Biochemist: The target is large ribosomal subunit protein uL13 from the Parcubacteria group, possibly just one domain of it: MTMARIIHTIDAADKIAGRLASQIAVLLQGKHKPSYQPNIDGGDAVHIENAGKMRFSGKKLEKKVYHRFTGYPGGIRTTRLSELFENRPEHVLRMMVQNMLPKNKLRNGMLKRLSFVKDKK

The starting nanobody, numbered sequentially along its chain, is: QVQLQESGGGLVQAGGSLRLSCAASGSIDESDIMGWYRQAPGKQREFVAISLIFGATYAGSVKGRFTISRDNAKNTVYLQMNSLEPEDTAVYYCNVLELQKKYWGQGTQVTVSA

Predicted starting complex, target first:
Amino acid sequence: MTMARIIHTIDAADKIAGRLASQIAVLLQGKHKPSYQPNIDGGDAVHIENAGKMRFSGKKLEKKVYHRFTGYPGGIRTTRLSELFENRPEHVLRMMVQNMLPKNKLRNGMLKRLSFVKDKK
Amino acid sequence: QVQLQESGGGLVQAGGSLRLSCAASGSIDESDIMGWYRQAPGKQREFVAISLIFGATYAGSVKGRFTISRDNAKNTVYLQMNSLEPEDTAVYYCNVLELQKKYWGQGTQVTVSA
Repeated sequence: MTMARIIHTIDAADKIAGRLASQIAVLLQGKHKPSYQPNIDGGDAVHIENAGKMRFSGKKLEKKVYHRFTGYPGGIRTTRLSELFENRPEHVLRMMVQNMLPKNKLRNGMLKRLSFVKDKK
Repeated sequence: QVQLQESGGGLVQAGGSLRLSCAASGSIDESDIMGWYRQAPGKQREFVAISLIFGATYAGSVKGRFTISRDNAKNTVYLQMNSLEPEDTAVYYCNVLELQKKYWGQGTQVTVSA
């Protein structure tokens, strides 16, 4: 018998984002379970509170930038991590977790179990 | 590499308490998950508790009775076991879990007599 799927409710306030994302990735994969098998999606669900109150190690918040192509000529955009975090903190954490998961067909199912508790404000 | 050494097991009467320790040698940091698992005779190893940077998670059967704690300066995780029952009798294993690797200790016997 496999362990039942657990829902982990996590307060992200004051947590270093990279460290948090690493542990979330382990939980979503179910690597903490004795029954873990890499080809079977037996991982847990994770609900995140206060994603906007995460912290970043070193100067990453100040220095990291993202580039994306907008689909138009001359339309490369540069977005600072600080700006992306201010506007879309949940997306930042989701991207970090996504980059830590195995790139296989189970990945999307794992990411669907990562959810964010909506803030009242 | 990480090597793990459990200690603190023994024989105790029902209702009693024990505190298990697990010292890690090697390089670990607070983002590595440390935890406790157990295996009773004739049964599969089962999850007991894990220590996370945001708190702890427990198996339902031990919730409220067991407390996991971690001393990152000593690379040591503890399991405080209170209100022990005969059903808690098992070999208890310490674990360090990274994204890529798992490390297991040799185990420590806990026996709870009625």

Structural biologist: All structures and binding changes here are computed predictions, not laboratory measurements.

Biochemist: What does F54G+L99N do to the nanobody?

Structural biologist: The model finds it far more likely to bind, so it becomes the parent sequence. In CDR2, F54 lay against target I10 and L20; glycine instead makes a backbone-to-backbone hydrogen bond with target D11, perhaps because it can approach closely. In CDR3, N99 loses leucine's bond to target K31. Neither mutation is tested alone.

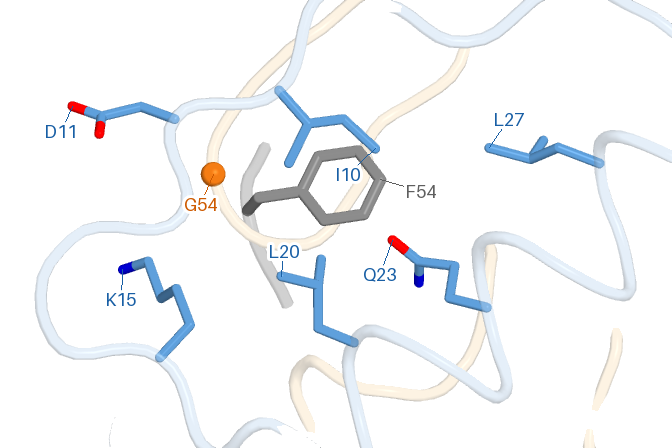
F54G near target I10, D11 and L20, with the old side chain gray, the new orange and target residues blue. These views use one predicted model apiece and draw its polar contacts as dashes; the text goes by what most predictions agree on, which may be fewer bonds.

Biochemist: And L52D+G54R?

Structural biologist: Binding becomes far less likely, and the model cannot place the nanobody confidently. L52 sat among target H8, I10, Q23 and L27, a largely nonpolar pocket that probably resists a charge. Arginine may also crowd the approach to D11.

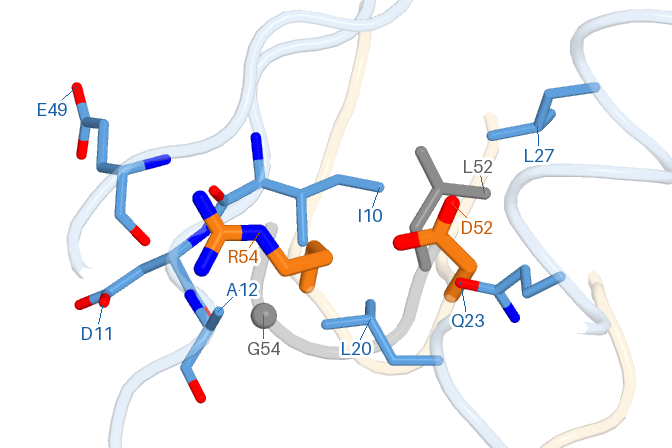
L52D+G54R overlaid on the earlier pose, near target I10, D11 and L27.

Biochemist: What about A56S+E98Q+Q100N+K102Q?

Structural biologist: This variant is more likely to bind, by the model, and becomes the parent sequence. K102 hydrogen-bonded to target K33's backbone; Q102 reaches K31's as well. Removing a positive charge beside those lysines may help, though the credit is shared. Positions 56 and 98 make no lasting contact, and 100 still only grazes K31.

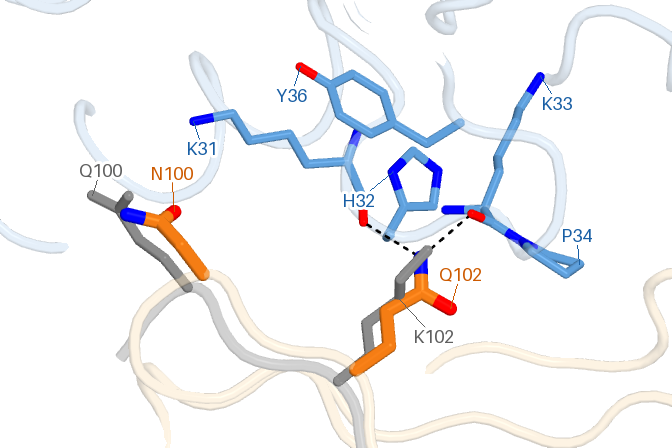
K102Q+Q100N beside target K31, H32 and K33.

Biochemist: How does E30D+L97V fare?

Structural biologist: It is about as likely to bind in the model, so the parent sequence stays. In CDR1, the shorter D30 trades a salt bridge with target R19 for a backbone bond to Q23. V97 keeps target V26 and H32 but leaves K31.

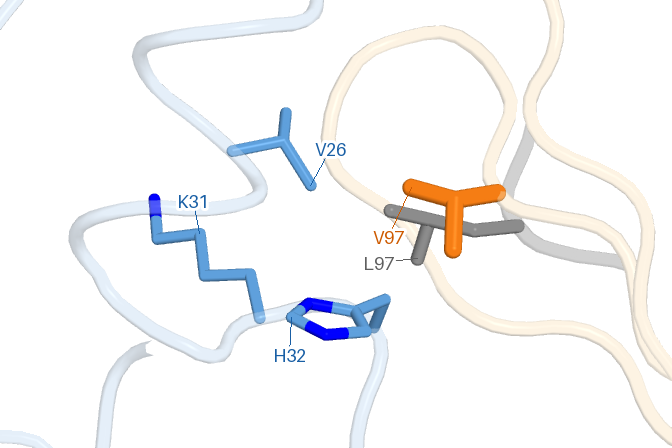
L97V beside target V26, K31 and H32.

Biochemist: And S31I+I53M+L97V?

Structural biologist: The predicted likelihood of binding rises, making this the parent sequence. M53 keeps isoleucine's packing on target K15, R19 and L20, while I31 has no stable contact. Elsewhere, our D32 gains a salt bridge to R19, and our N95 bonds to target H32's backbone. L97V was in the previous, neutral variant too, so the gain may come from the other mutations or the combination.

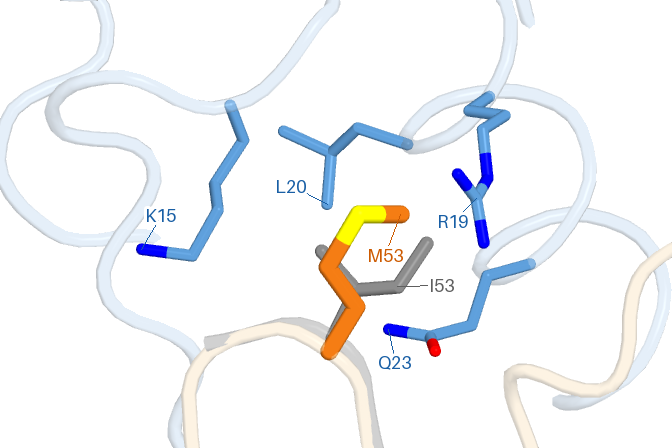
I53M among target K15, R19, L20 and Q23.

Biochemist: What happens with E30Q+D32G+G54D+T57I?

Structural biologist: The model rates it far less likely to bind and finds no reliable pose. It removes both acids paired with target R19, the glycine beside D11, and the hydroxyl that presumably bonded to target H8. Any could matter.

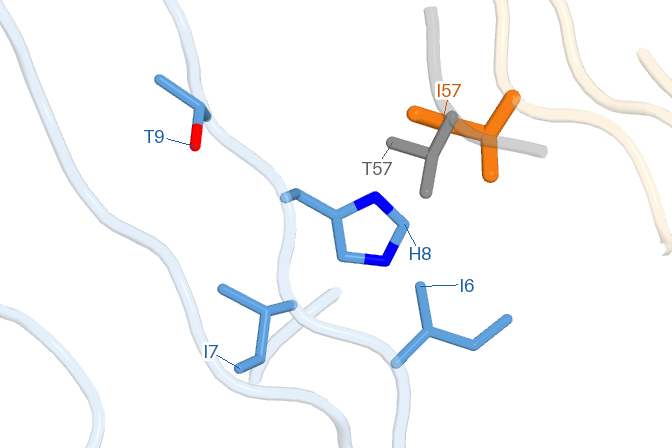
T57I near target I6 and H8.

Biochemist: And D32E+I50L+G54L?

Structural biologist: Predicted binding is much less likely, with no trustworthy placement. D32E keeps its charge, and I50L keeps a hydrophobic group where isoleucine met target H32. I suspect the most drastic change, leucine replacing glycine beside target D11.

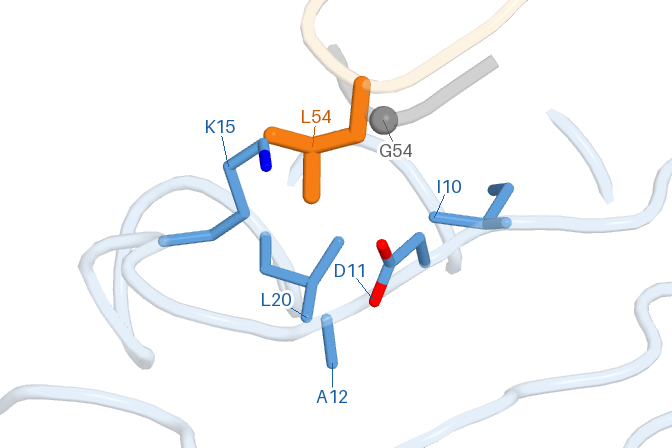
G54L overlaid on the earlier pose, near target I10, D11 and K15.

Biochemist: What about D32I+G54K+G55D+N100Y?

Structural biologist: It is far less likely to bind, by the model. I32 loses the salt bridge to target R19, and K54 loses the bond to D11. New contacts apparently cannot compensate: D55 reaches target I10, D11 and K15, and Y100 adds S22 and V26.

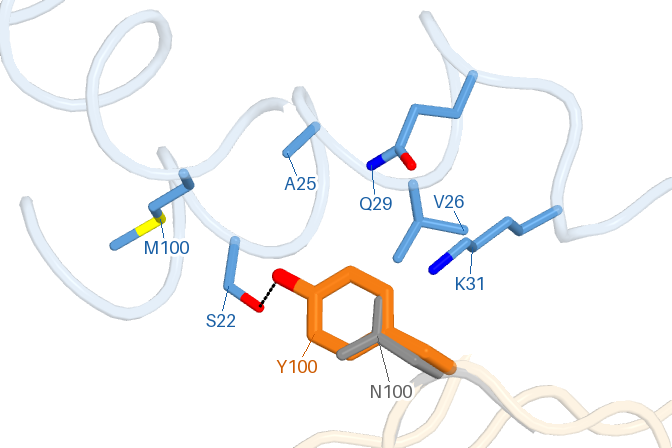
N100Y near target S22, V26 and K31.

Biochemist: And M53N+G55T?

Structural biologist: The modelled chance of binding falls sharply. N53 still meets target K15 and Q23 but leaves R19 and L20, while T55 merely brushes T9 through D11. A short polar side chain probably covers this patch poorly, and threonine may restrict the loop.

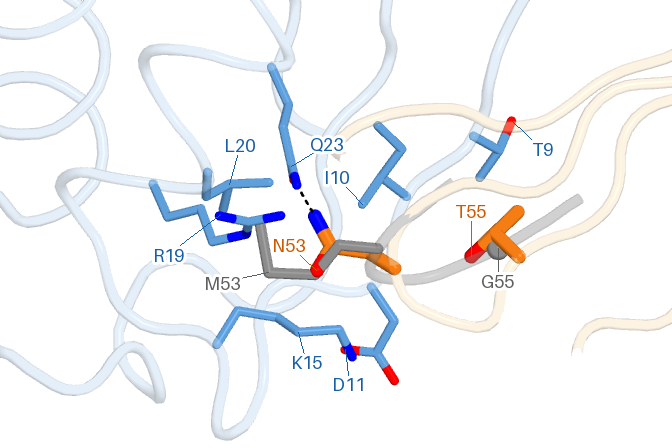
M53N+G55T near target D11, K15, R19 and L20.

Biochemist: How about D32T+M53N+G54I+T57V?

Structural biologist: Binding is far less likely in the model, and the pose is uncertain. The variant removes an acid facing target R19, methionine's cover over L20, the glycine at D11 and the hydroxyl near H8, so the causes cannot be separated.

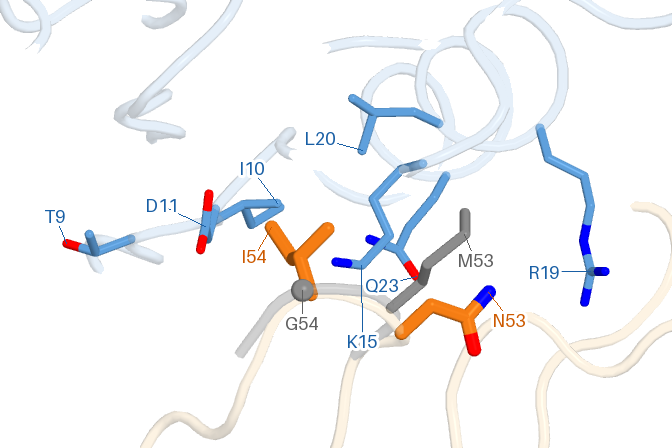
G54I+M53N overlaid on the earlier pose, near target D11, R19 and L20.

Biochemist: And L52H+M53S+G54L?

Structural biologist: The model makes binding much less likely and settles on no convincing arrangement. Our L52 and M53 covered target I10, L20 and L27. Polar replacements probably suit that surface badly, and glycine 54 is gone too.

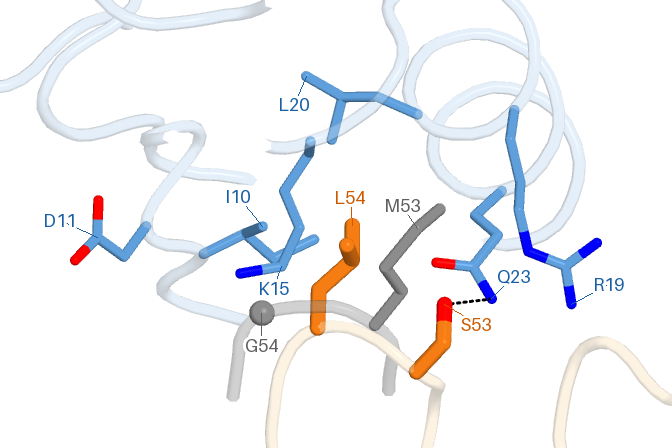
G54L+M53S near target I10, D11 and L20.

Biochemist: What does I33V+I50N+G54D+Q102T give?

Structural biologist: A variant predicted to be far less likely to bind. V33 loses target Q23, N50 hardly reaches H32, and T102 retains only its bond to K31. D54 still bonds to target D11's backbone, but puts one acid beside another, which may be unfavorable.

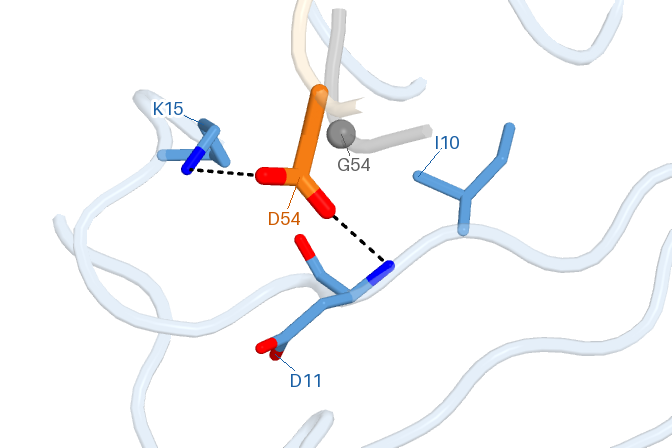
G54D beside target I10, D11 and K15.

Biochemist: And I33N+I50L?

Structural biologist: By the model, it is far less likely to bind. I33 packed against target Q23 and V26, and I50 against H32; both replacements make only glancing contact. Our N95 also loses its bond to H32. Side-chain shape may matter here as well as hydrophobicity.

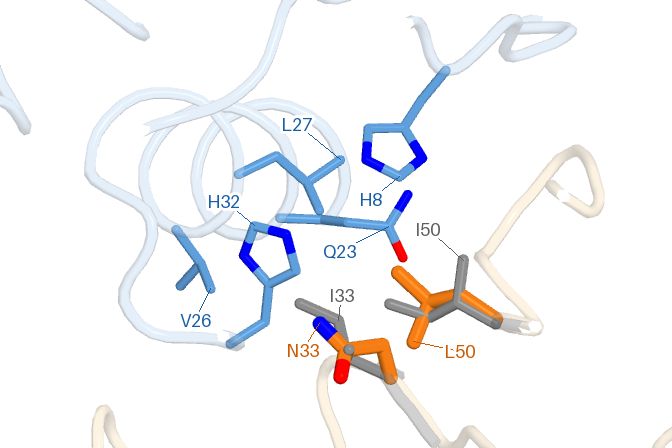
I33N+I50L near target Q23, V26, L27 and H32.

Biochemist: What about D32R+M53R?

Structural biologist: Binding becomes less likely in the prediction. R32 replaces a salt bridge with like charges close together at target R19. R53 keeps the backbone bond to Q23 but loses the packing on K15, R19 and L20. This basic patch probably repels added positive charge.

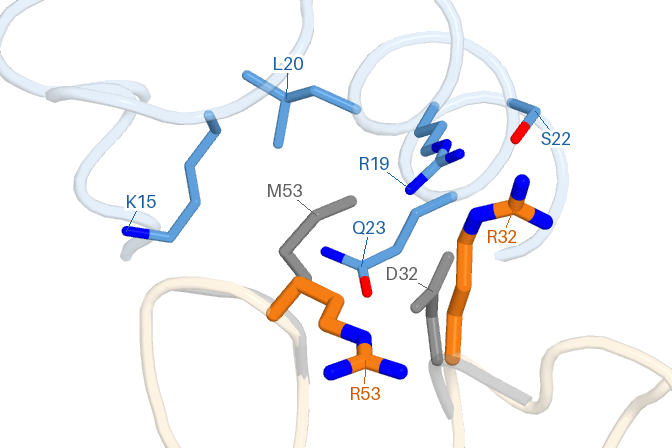
M53R+D32R near target K15, R19, L20 and Q23.

Biochemist: And T57S+N95T+N100Y?

Structural biologist: The model considers it less likely to bind. S57 keeps the hydrogen bond to target H8 but sheds packing there and on I6. T95 loses the bond to H32. Y100 shifts from target K31 to S22 and V26, and our Q102 loses its bonds to K31 and K33. Disturbing CDR3's grip may be the cost.

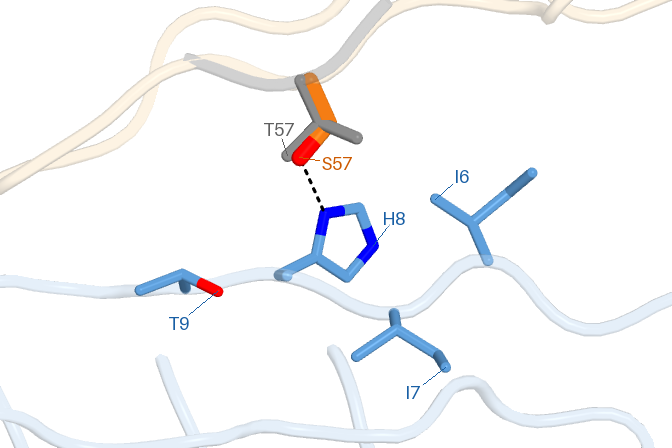
T57S near target I6 and H8.

Biochemist: How does G54N+N95I do?

Structural biologist: It is much less likely to bind, according to the model. N54 still bonds to target D11's backbone, so such a bond alone seems insufficient; glycine's size or flexibility may count. I95 touches target H32, but its side chain cannot replace asparagine's hydrogen bond.

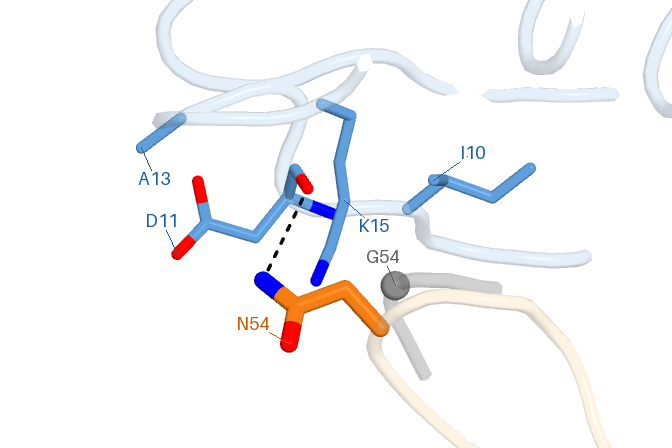
G54N beside target I10, D11 and K15.

Biochemist: And D32N+T57S?

Structural biologist: The predicted likelihood of binding is essentially unchanged. N32 gives up the salt bridge to target R19, which therefore looks dispensable while our E30 remains. S57 keeps the bond to target H8, suggesting the earlier drop with T57S owed more to its companion mutations.

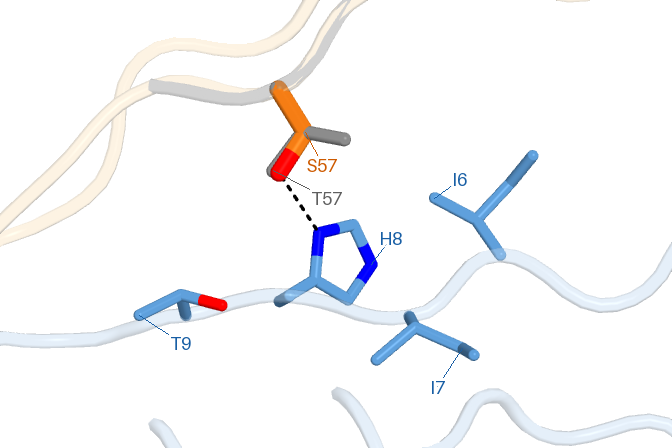
T57S alongside target I6, I7 and H8.

Biochemist: What about I31L+M53I+S56A+Q102K?

Structural biologist: This one is less likely to bind, by the model. L31 gains target R19 and Q23, while I53 leaves R19, and our D29 replaces D32 in pairing with it. K102 loses the bond to target K31, and A56 stays out of contact. The contacts single out no cause, though 53 and 102 both undo mutations from favorable variants.

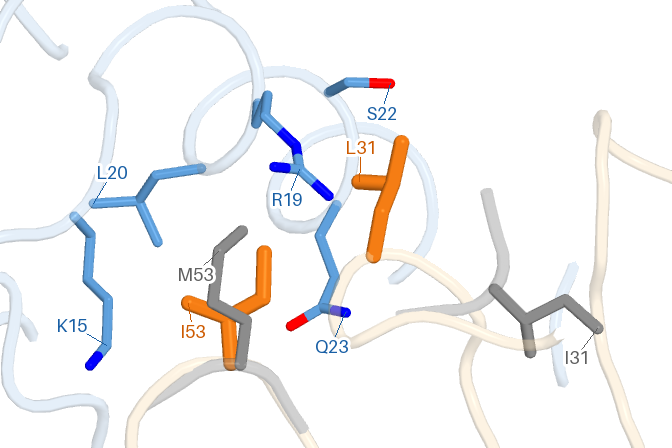
M53I+I31L near target K15, R19, L20 and Q23.

Biochemist: And E30F+M53A+G55I+N100D?

Structural biologist: The model finds binding far less likely and offers no dependable pose. F30 cannot form a salt bridge with target R19, and alanine is probably too small to cover L20. The effects of I55 near target T9 and D100 near K31 are unresolved.

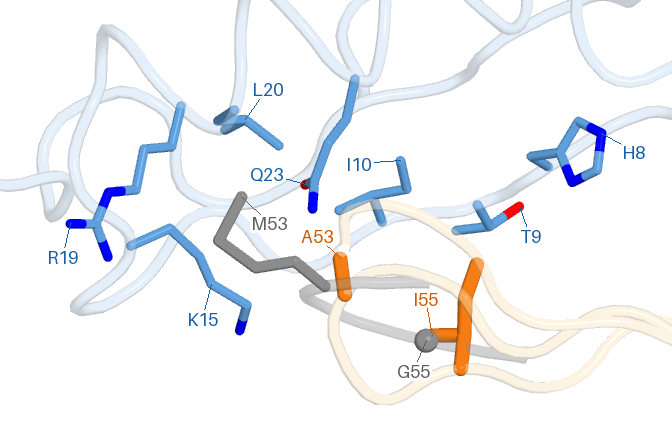
M53A+G55I near target T9, I10, R19 and L20.

Biochemist: Which design comes out best overall?

Structural biologist: The parent sequence carrying S31I+I53M+F54G+A56S+L97V+E98Q+L99N+Q100N+K102Q. It has a confidently predicted interface and, by the model, is far more likely to bind than the start.

Its sequence is: QVQLQESGGGLVQAGGSLRLSCAASGSIDEIDIMGWYRQAPGKQREFVAISLMGGSTYAGSVKGRFTISRDNAKNTVYLQMNSLEPEDTAVYYCNVVQNNKQYWGQGTQVTVSA

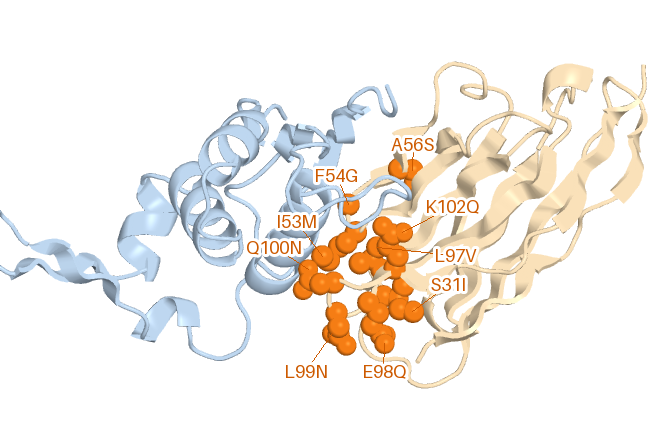
The final complex, with the target pale blue, the nanobody pale orange and side chains that differ from the start as orange spheres.

Biochemist: So what does this target want from a binder?

Structural biologist: The predictions favor glycine at binder position 54, backbone to backbone with target D11. Every variant replacing it does far worse, although each carries other mutations. They favor hydrophobic side chains at 33, 50, 52, 53 and 97, covering target I10, L20, Q23, V26, L27 and H32, with framework F47 on target I6 and W104 on P34.

Around that core, they favor CDR1 acids facing target R19, though D32 can be neutral, and a small hydroxyl residue at 57 for target H8. Our Y37, N95 and Q102 supply hydrogen bonds to the target backbone from K31 to K33. They argue against positive charge near R19, polar or tiny replacements in the hydrophobic core, and added bulk at 54 or, less certainly, 55.